Changes to a minibinder against a Thalassobaculum PAS domain-containing protein

The target is a PAS domain-containing protein from Thalassobaculum.

Target sequence: MPTVPSQYLDDIDPDNPPHVAGSVGGNIVEIADPGRWYRAQHDFKAWFDRHAVAGFLPPGTPIDRLARHLGHVHKLEVGRDGEDFRYRIYGNLIAAEANMRMQGRWVSELPEPTRGIFLAHYRALLAAPRLFIGELRYVGDAMSHPVWYRAEAPIGMPETGMLGVIVLTRPTDLDEDPETESPPPRG

Starting binder: MKKFLEEILEALKAGDPEKFPVLVDAGYHIFGDEMDKITKPKGYSKEDKIEIGKQLIKLVEKKLKEM

All structures here, and the binding outcomes drawn from them, are computed rather than measured.

Mutant 1. We begin with p.Gly43Ser, at a binder loop residue with no steady target contact. The predicted complex is likely no tighter or looser than with the running best, our starting design. The binder shifts, but serine finds no partner either.

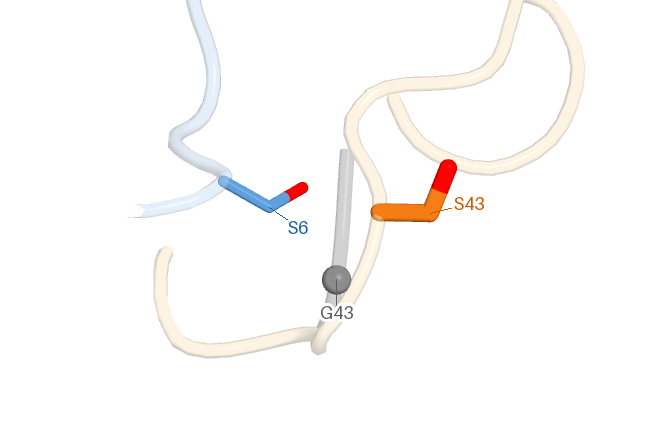
The p.Gly43Ser site near target Ser6, with the old residue gray, the new one orange and target residues blue. The close-ups each come from a single predicted structure, whose polar contacts are dashed; the text follows the consensus of the predictions, so the two can differ.

Mutant 2. Next door, binder Tyr44 packs against target Ser6 and Leu9. If we introduce p.Tyr44Asp, we expect steady binding. The pose moves and aspartate only grazes target Ser6 and Asp10, so the ring's packing seems dispensable.

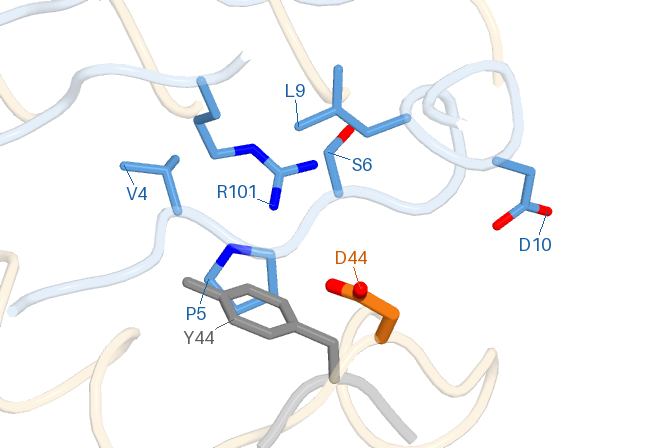
The p.Tyr44Asp change beside target Ser6, Leu9 and Asp10.

Mutant 3. The change p.Gly32Glu replaces a loop glycine that has no stable contact. According to the prediction, this variant binds better and becomes the running best. Glu32 forms a backbone hydrogen bond with target Arg88. As the binder repositions, its Asp36 gains a salt bridge to Arg88, and its Met1 and Phe4 engage target Asp64. Another acid probably suits this basic patch, though the new pose may contribute as much.

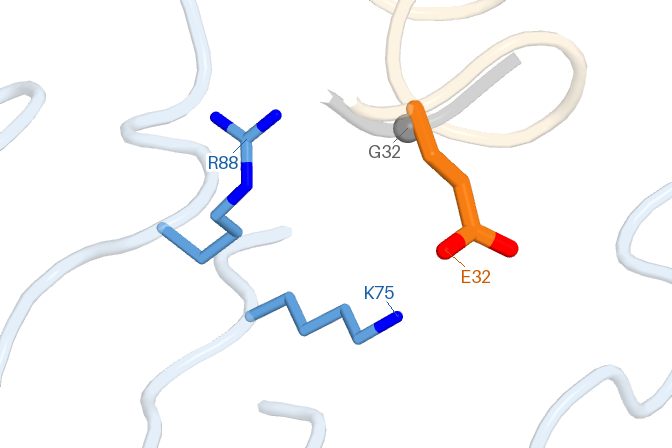
The p.Gly32Glu change with target Lys75 and Arg88.

Mutant 4. Here p.Met1Phe comes with p.Gly53Asp. Binder Met1 rests on target Pro62 and makes a backbone hydrogen bond to Asp64, while Gly53, in helix 4, has no target partner. The modelled hold on the target loosens sharply. Neither new residue makes steady contact, the pose shifts, and binder Phe4 leaves Asp64. Either the altered terminus or a charge disturbing helix 4 could be responsible.

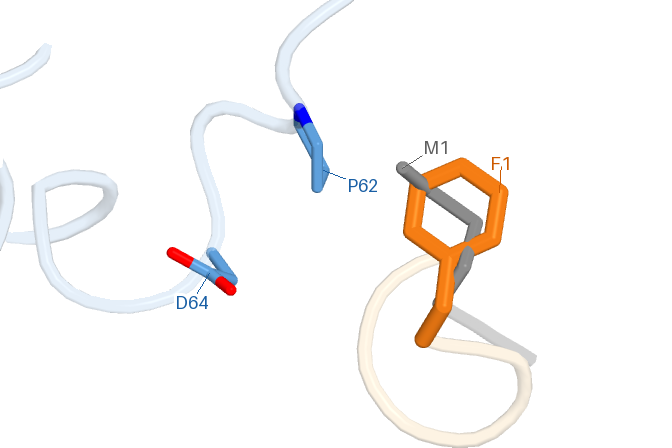
The p.Met1Phe change near target Pro62 and Asp64.

Mutant 5. We pair p.Glu18Lys, at a helix 2 position without target contacts, with p.Pro41Asn, at a loop proline that brushes target Arg101. The variant is predicted to enhance affinity, and both changes pass into the running best. The pose shifts, yet neither new residue holds the target. The contacts do not explain the gain, and we cannot credit either change alone.

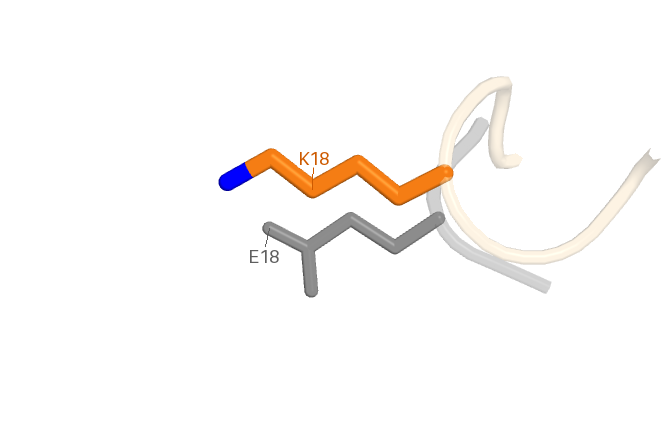
The p.Glu18Lys site, with no target residue close enough to draw.

Mutant 6. We return to p.Tyr44Asp, with the tyrosine now lying against target Gln7. Honestly, this mutant looks like a wash in the model. Aspartate merely skims target Pro5, Ser6 and Leu9, again suggesting that little depends on the ring.

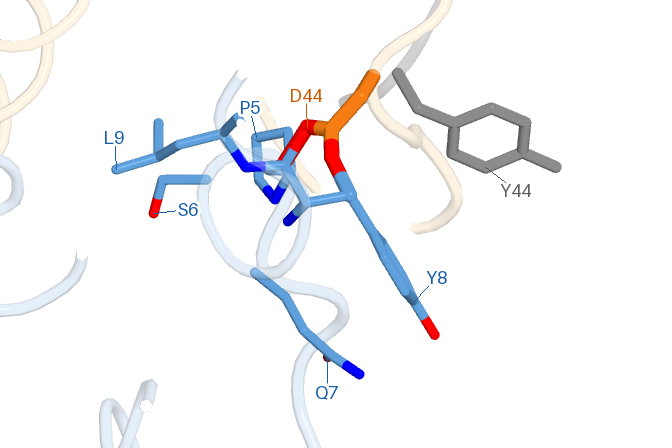
The p.Tyr44Asp change beside target Pro5 through Leu9.

Mutant 7. Now p.Gly43Ser and p.Tyr44Asp come together, where the glycine grazes target Gln7 and the tyrosine packs on it. The computed complex is likely about as tight as with the running best. Ser43 has no lasting contact and Asp44 settles against target Ser6. This loop appears tolerant.

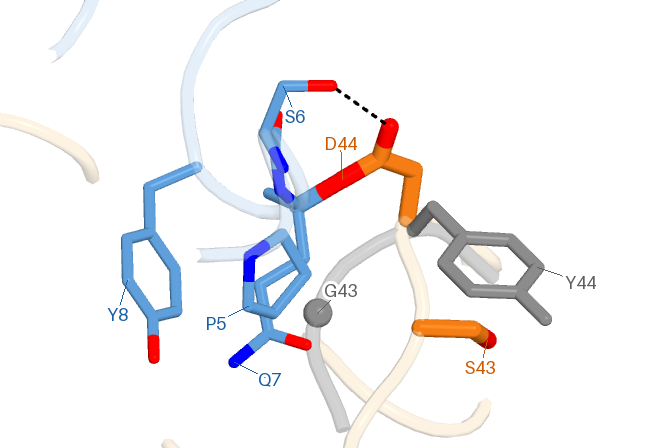
The p.Tyr44Asp and p.Gly43Ser changes beside target Pro5 through Tyr8.

Mutant 8. This combines p.Lys3Glu, at a helix 1 lysine without a target partner, and p.Tyr44Asp, removing the ring from target Gln7. What we see in the prediction is looser binding. Asp44 makes a backbone-to-backbone hydrogen bond with Gln7 and packs on target Tyr8, but approaches the like-charged Asp10. Glu3 makes no contact, and binder Met1 and Phe4 lose target Asp64. Since p.Tyr44Asp alone was neutral, suspicion falls on p.Lys3Glu, perhaps through charge repulsion with Asp64.

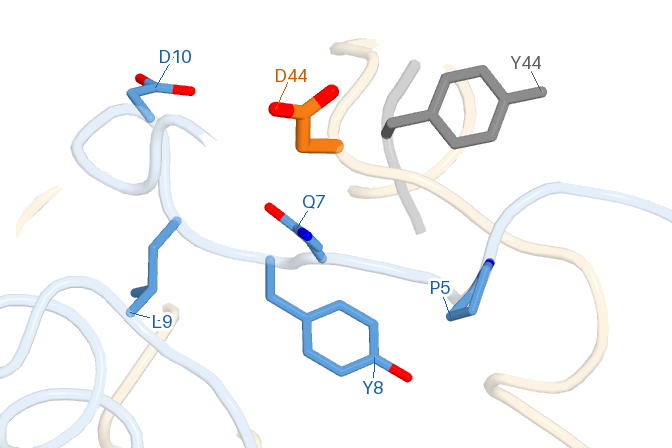
The p.Tyr44Asp change near target Gln7, Tyr8 and Asp10.

Mutant 9. The change p.Ile50Glu alters a helix 4 residue with no steady target contact. According to the prediction, the variant binds much like the running best. Glutamate also stays clear of the target, presumably why the charge is tolerated.

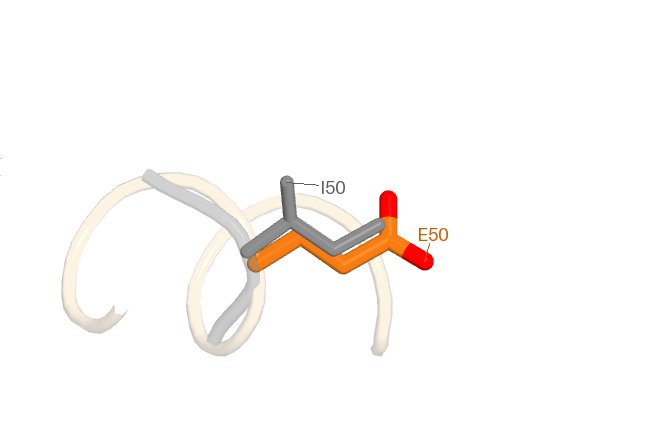
The p.Ile50Glu site, with no target residue in drawing range.

Mutant 10. In helix 3, p.Asp36Tyr replaces an acid that forms a salt bridge with target Arg88. The binder's predicted hold loosens. Tyrosine packs on Arg88 and hydrogen-bonds to its backbone, but the pose shifts and binder Met1 and Phe4 lose contacts at target Pro62 and Asp64. Packing apparently cannot replace the charge pair.

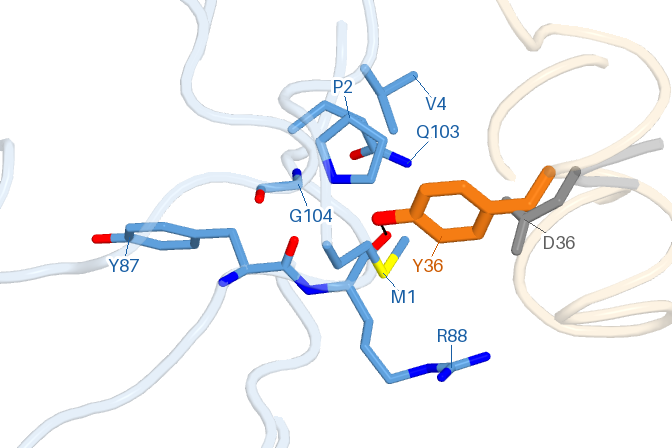
The p.Asp36Tyr change with target Tyr87, Arg88 and Gln103.

Mutant 11. We combine p.Lys3Glu and p.Gly43Ser, where the lysine has no target partner and the glycine just reaches target Gln7. The variant is predicted to lower affinity. Neither replacement makes steady contact, and binder Met1 again lets go of target Asp64. Ser43 has been harmless before, which strengthens the case against Glu3.

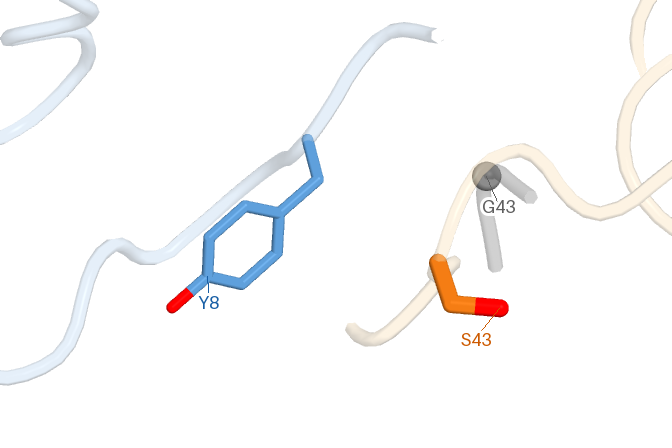
The p.Gly43Ser change near target Tyr8.

Mutant 12. In helix 2, p.Ala26Trp enlarges a residue that lightly touches target Leu70. Honestly, the modelled mutant looks like a large step backward. Tryptophan packs on Leu70 and hydrogen-bonds to the backbone of target Ala67, while binder Met1 and Phe4 lose target Asp64. The indole is probably too bulky here, gaining local contacts at the expense of the overall fit.

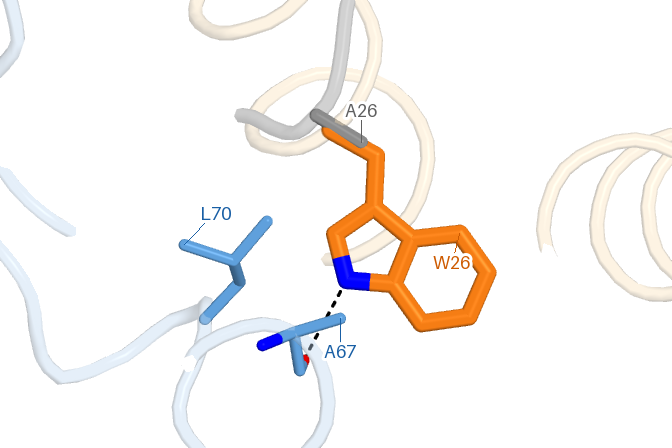
The p.Ala26Trp change against target Ala67 and Leu70.

Mutant 13. With p.Tyr44Asn, an amide replaces the ring that rests on target Gln7. The predicted complex is likely no different in strength from the running best. Asparagine hydrogen-bonds to the target backbone from Ser6 through Leu9 and packs along that stretch. These bonds may simply replace ones the exposed backbone would make with water.

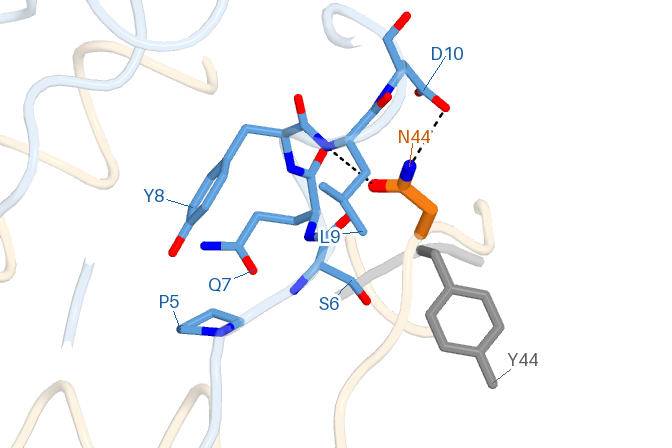
The p.Tyr44Asn change along target Pro5 through Asp10.

Mutant 14. Next are p.Gly43Ser, at the glycine skimming target Gln7, and p.Ile50Glu, at the isoleucine without target contact. If we introduce both, we expect steady binding. Ser43 brushes target Pro5 and Glu50 stays free. Binder His29 gains target Leu70 while Phe4 loses target Ile63, with no apparent net effect.

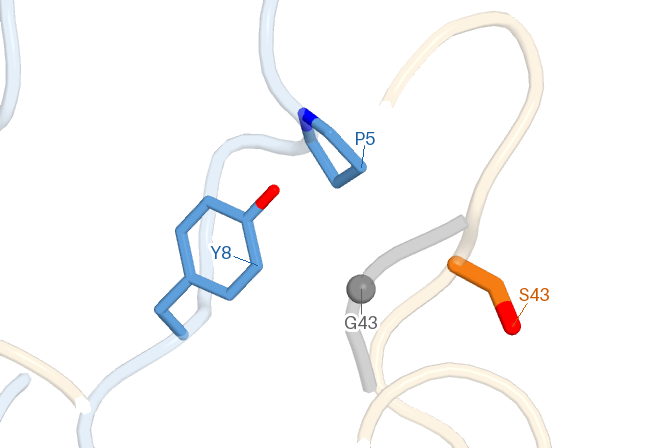
The p.Gly43Ser change near target Pro5 and Tyr8.

Mutant 15. Here p.Tyr28Lys removes a helix 2 ring from target Ile89, and p.Asp36Ser removes a salt bridge to target Arg88. According to the prediction, the variant binds worse than the running best. Lysine still packs on Ile89 and hydrogen-bonds to target Gln103, but serine has no partner, the pose shifts and binder Met1 loses its contacts. Losing the acid is a plausible cause, as in mutant 10, though Lys28 may share the blame.

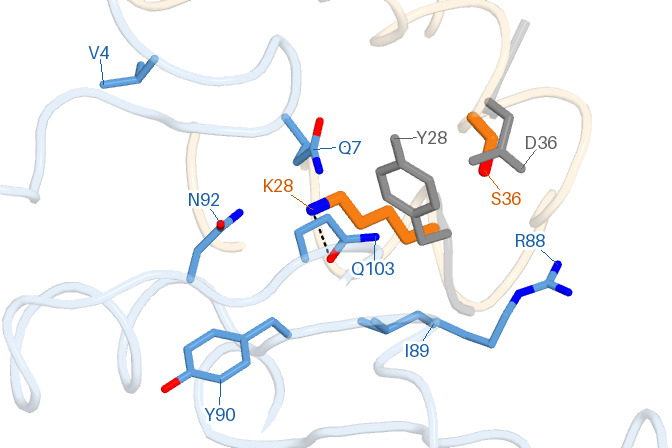
The p.Tyr28Lys and p.Asp36Ser changes with target Arg88, Ile89 and Gln103.

Mutant 16. The change p.Met1Pro replaces the methionine that packs on target Pro62 and Asp64 and makes a backbone hydrogen bond to the latter. The computed hold is essentially unchanged. Proline only grazes Asp64, while binder His29 gains target Leu70. Losing Met1's contacts in earlier mutants may therefore have been more symptom than cause.

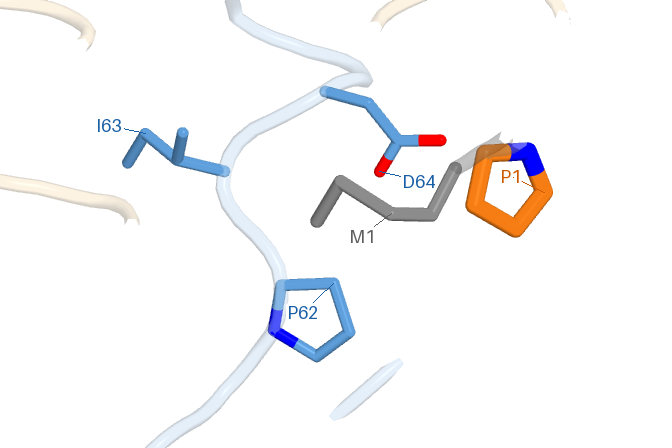
The p.Met1Pro change beside target Pro62, Ile63 and Asp64.

Mutant 17. We pair p.Met1Asn, at that same methionine, with p.Phe4Ile, at the helix 1 ring covering target Ile63, Asp64 and Ala67. The variant is predicted to lower affinity. Asn1 has no steady contact, and Ile4 keeps Asp64 and Ala67 but misses Ile63, which binder Ile30 now touches. Since position 1 tolerated proline, the smaller side chain at 4 is the likelier cause, though it is not tested alone.

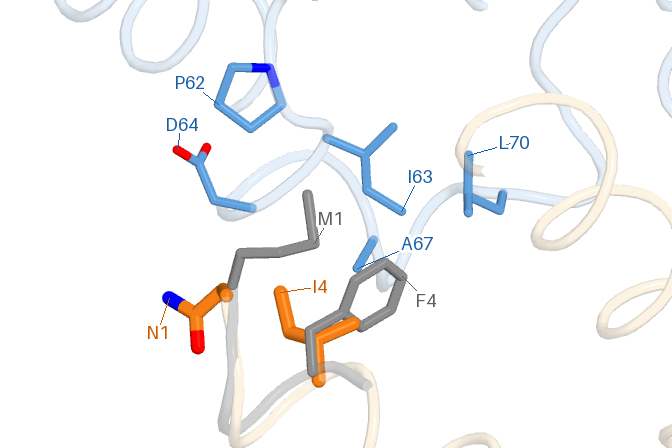
The p.Phe4Ile and p.Met1Asn changes near target Pro62, Ile63, Asp64 and Ala67.

Mutant 18. The change p.His29Lys replaces a helix 2 histidine nestled among target Ile63, Val73 and Ile89. Honestly, the prediction makes this look like a major step backward. The model cannot place the binder reliably, so there are no new contacts to read. A positive charge is probably costly among these hydrophobic side chains, especially with target Lys75 nearby.

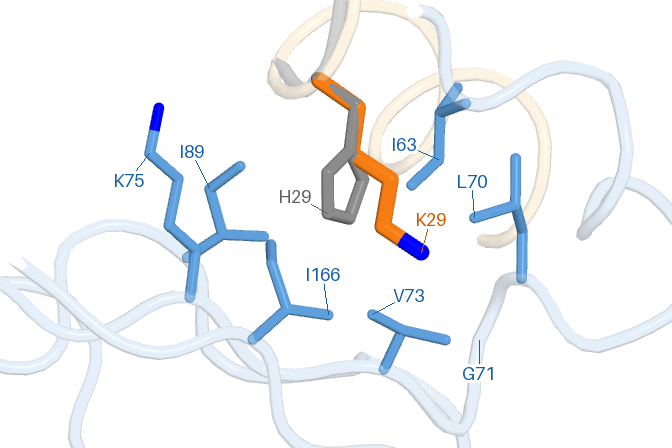
The p.His29Lys variant laid onto the earlier design's pose, among target Ile63, Val73, Lys75 and Ile89.

The overall best is mutant 5, carrying p.Glu18Lys, p.Gly32Glu and p.Pro41Asn. It is predicted to bind far better than the start, with a confidently modelled interface.

Final binder: MKKFLEEILEALKAGDPKKFPVLVDAGYHIFEDEMDKITKNKGYSKEDKIEIGKQLIKLVEKKLKEM

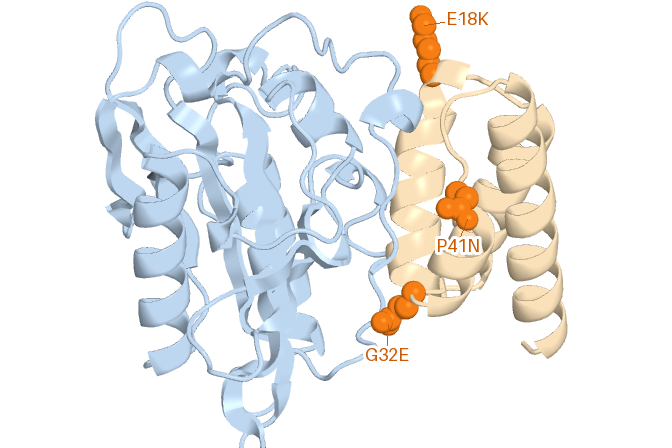
The whole final complex, with the target pale blue, the binder pale orange and side chains that differ from the start as orange spheres.

The predictions favor a binder that lays helix 2 across the target's hydrophobic surface. That means a compact ring at His29 against target Ile63, Val73 and Ile89, a small residue at 26, and the large Phe4 of helix 1 over target Ile63 and Ala67. Binder Tyr28 adds packing on target Ile89. Binder Pro21 and Asp25 hydrogen-bond with target Asn92, and Val22 packs on target Leu70 and Leu93, though these positions were never varied.

Beside this surface, the models favor acids: binder Glu32 pairs with target Lys75, and Asp33 and Asp36 with target Arg88. Farther out, binder Lys49 pairs with target Asp10. Positions 43, 44 and 50 tolerate the polar replacements tried, without predicted gain. The predictions argue against lysine at 29, bulk at 26, giving up the acid at 36 and, less directly, glutamate at 3.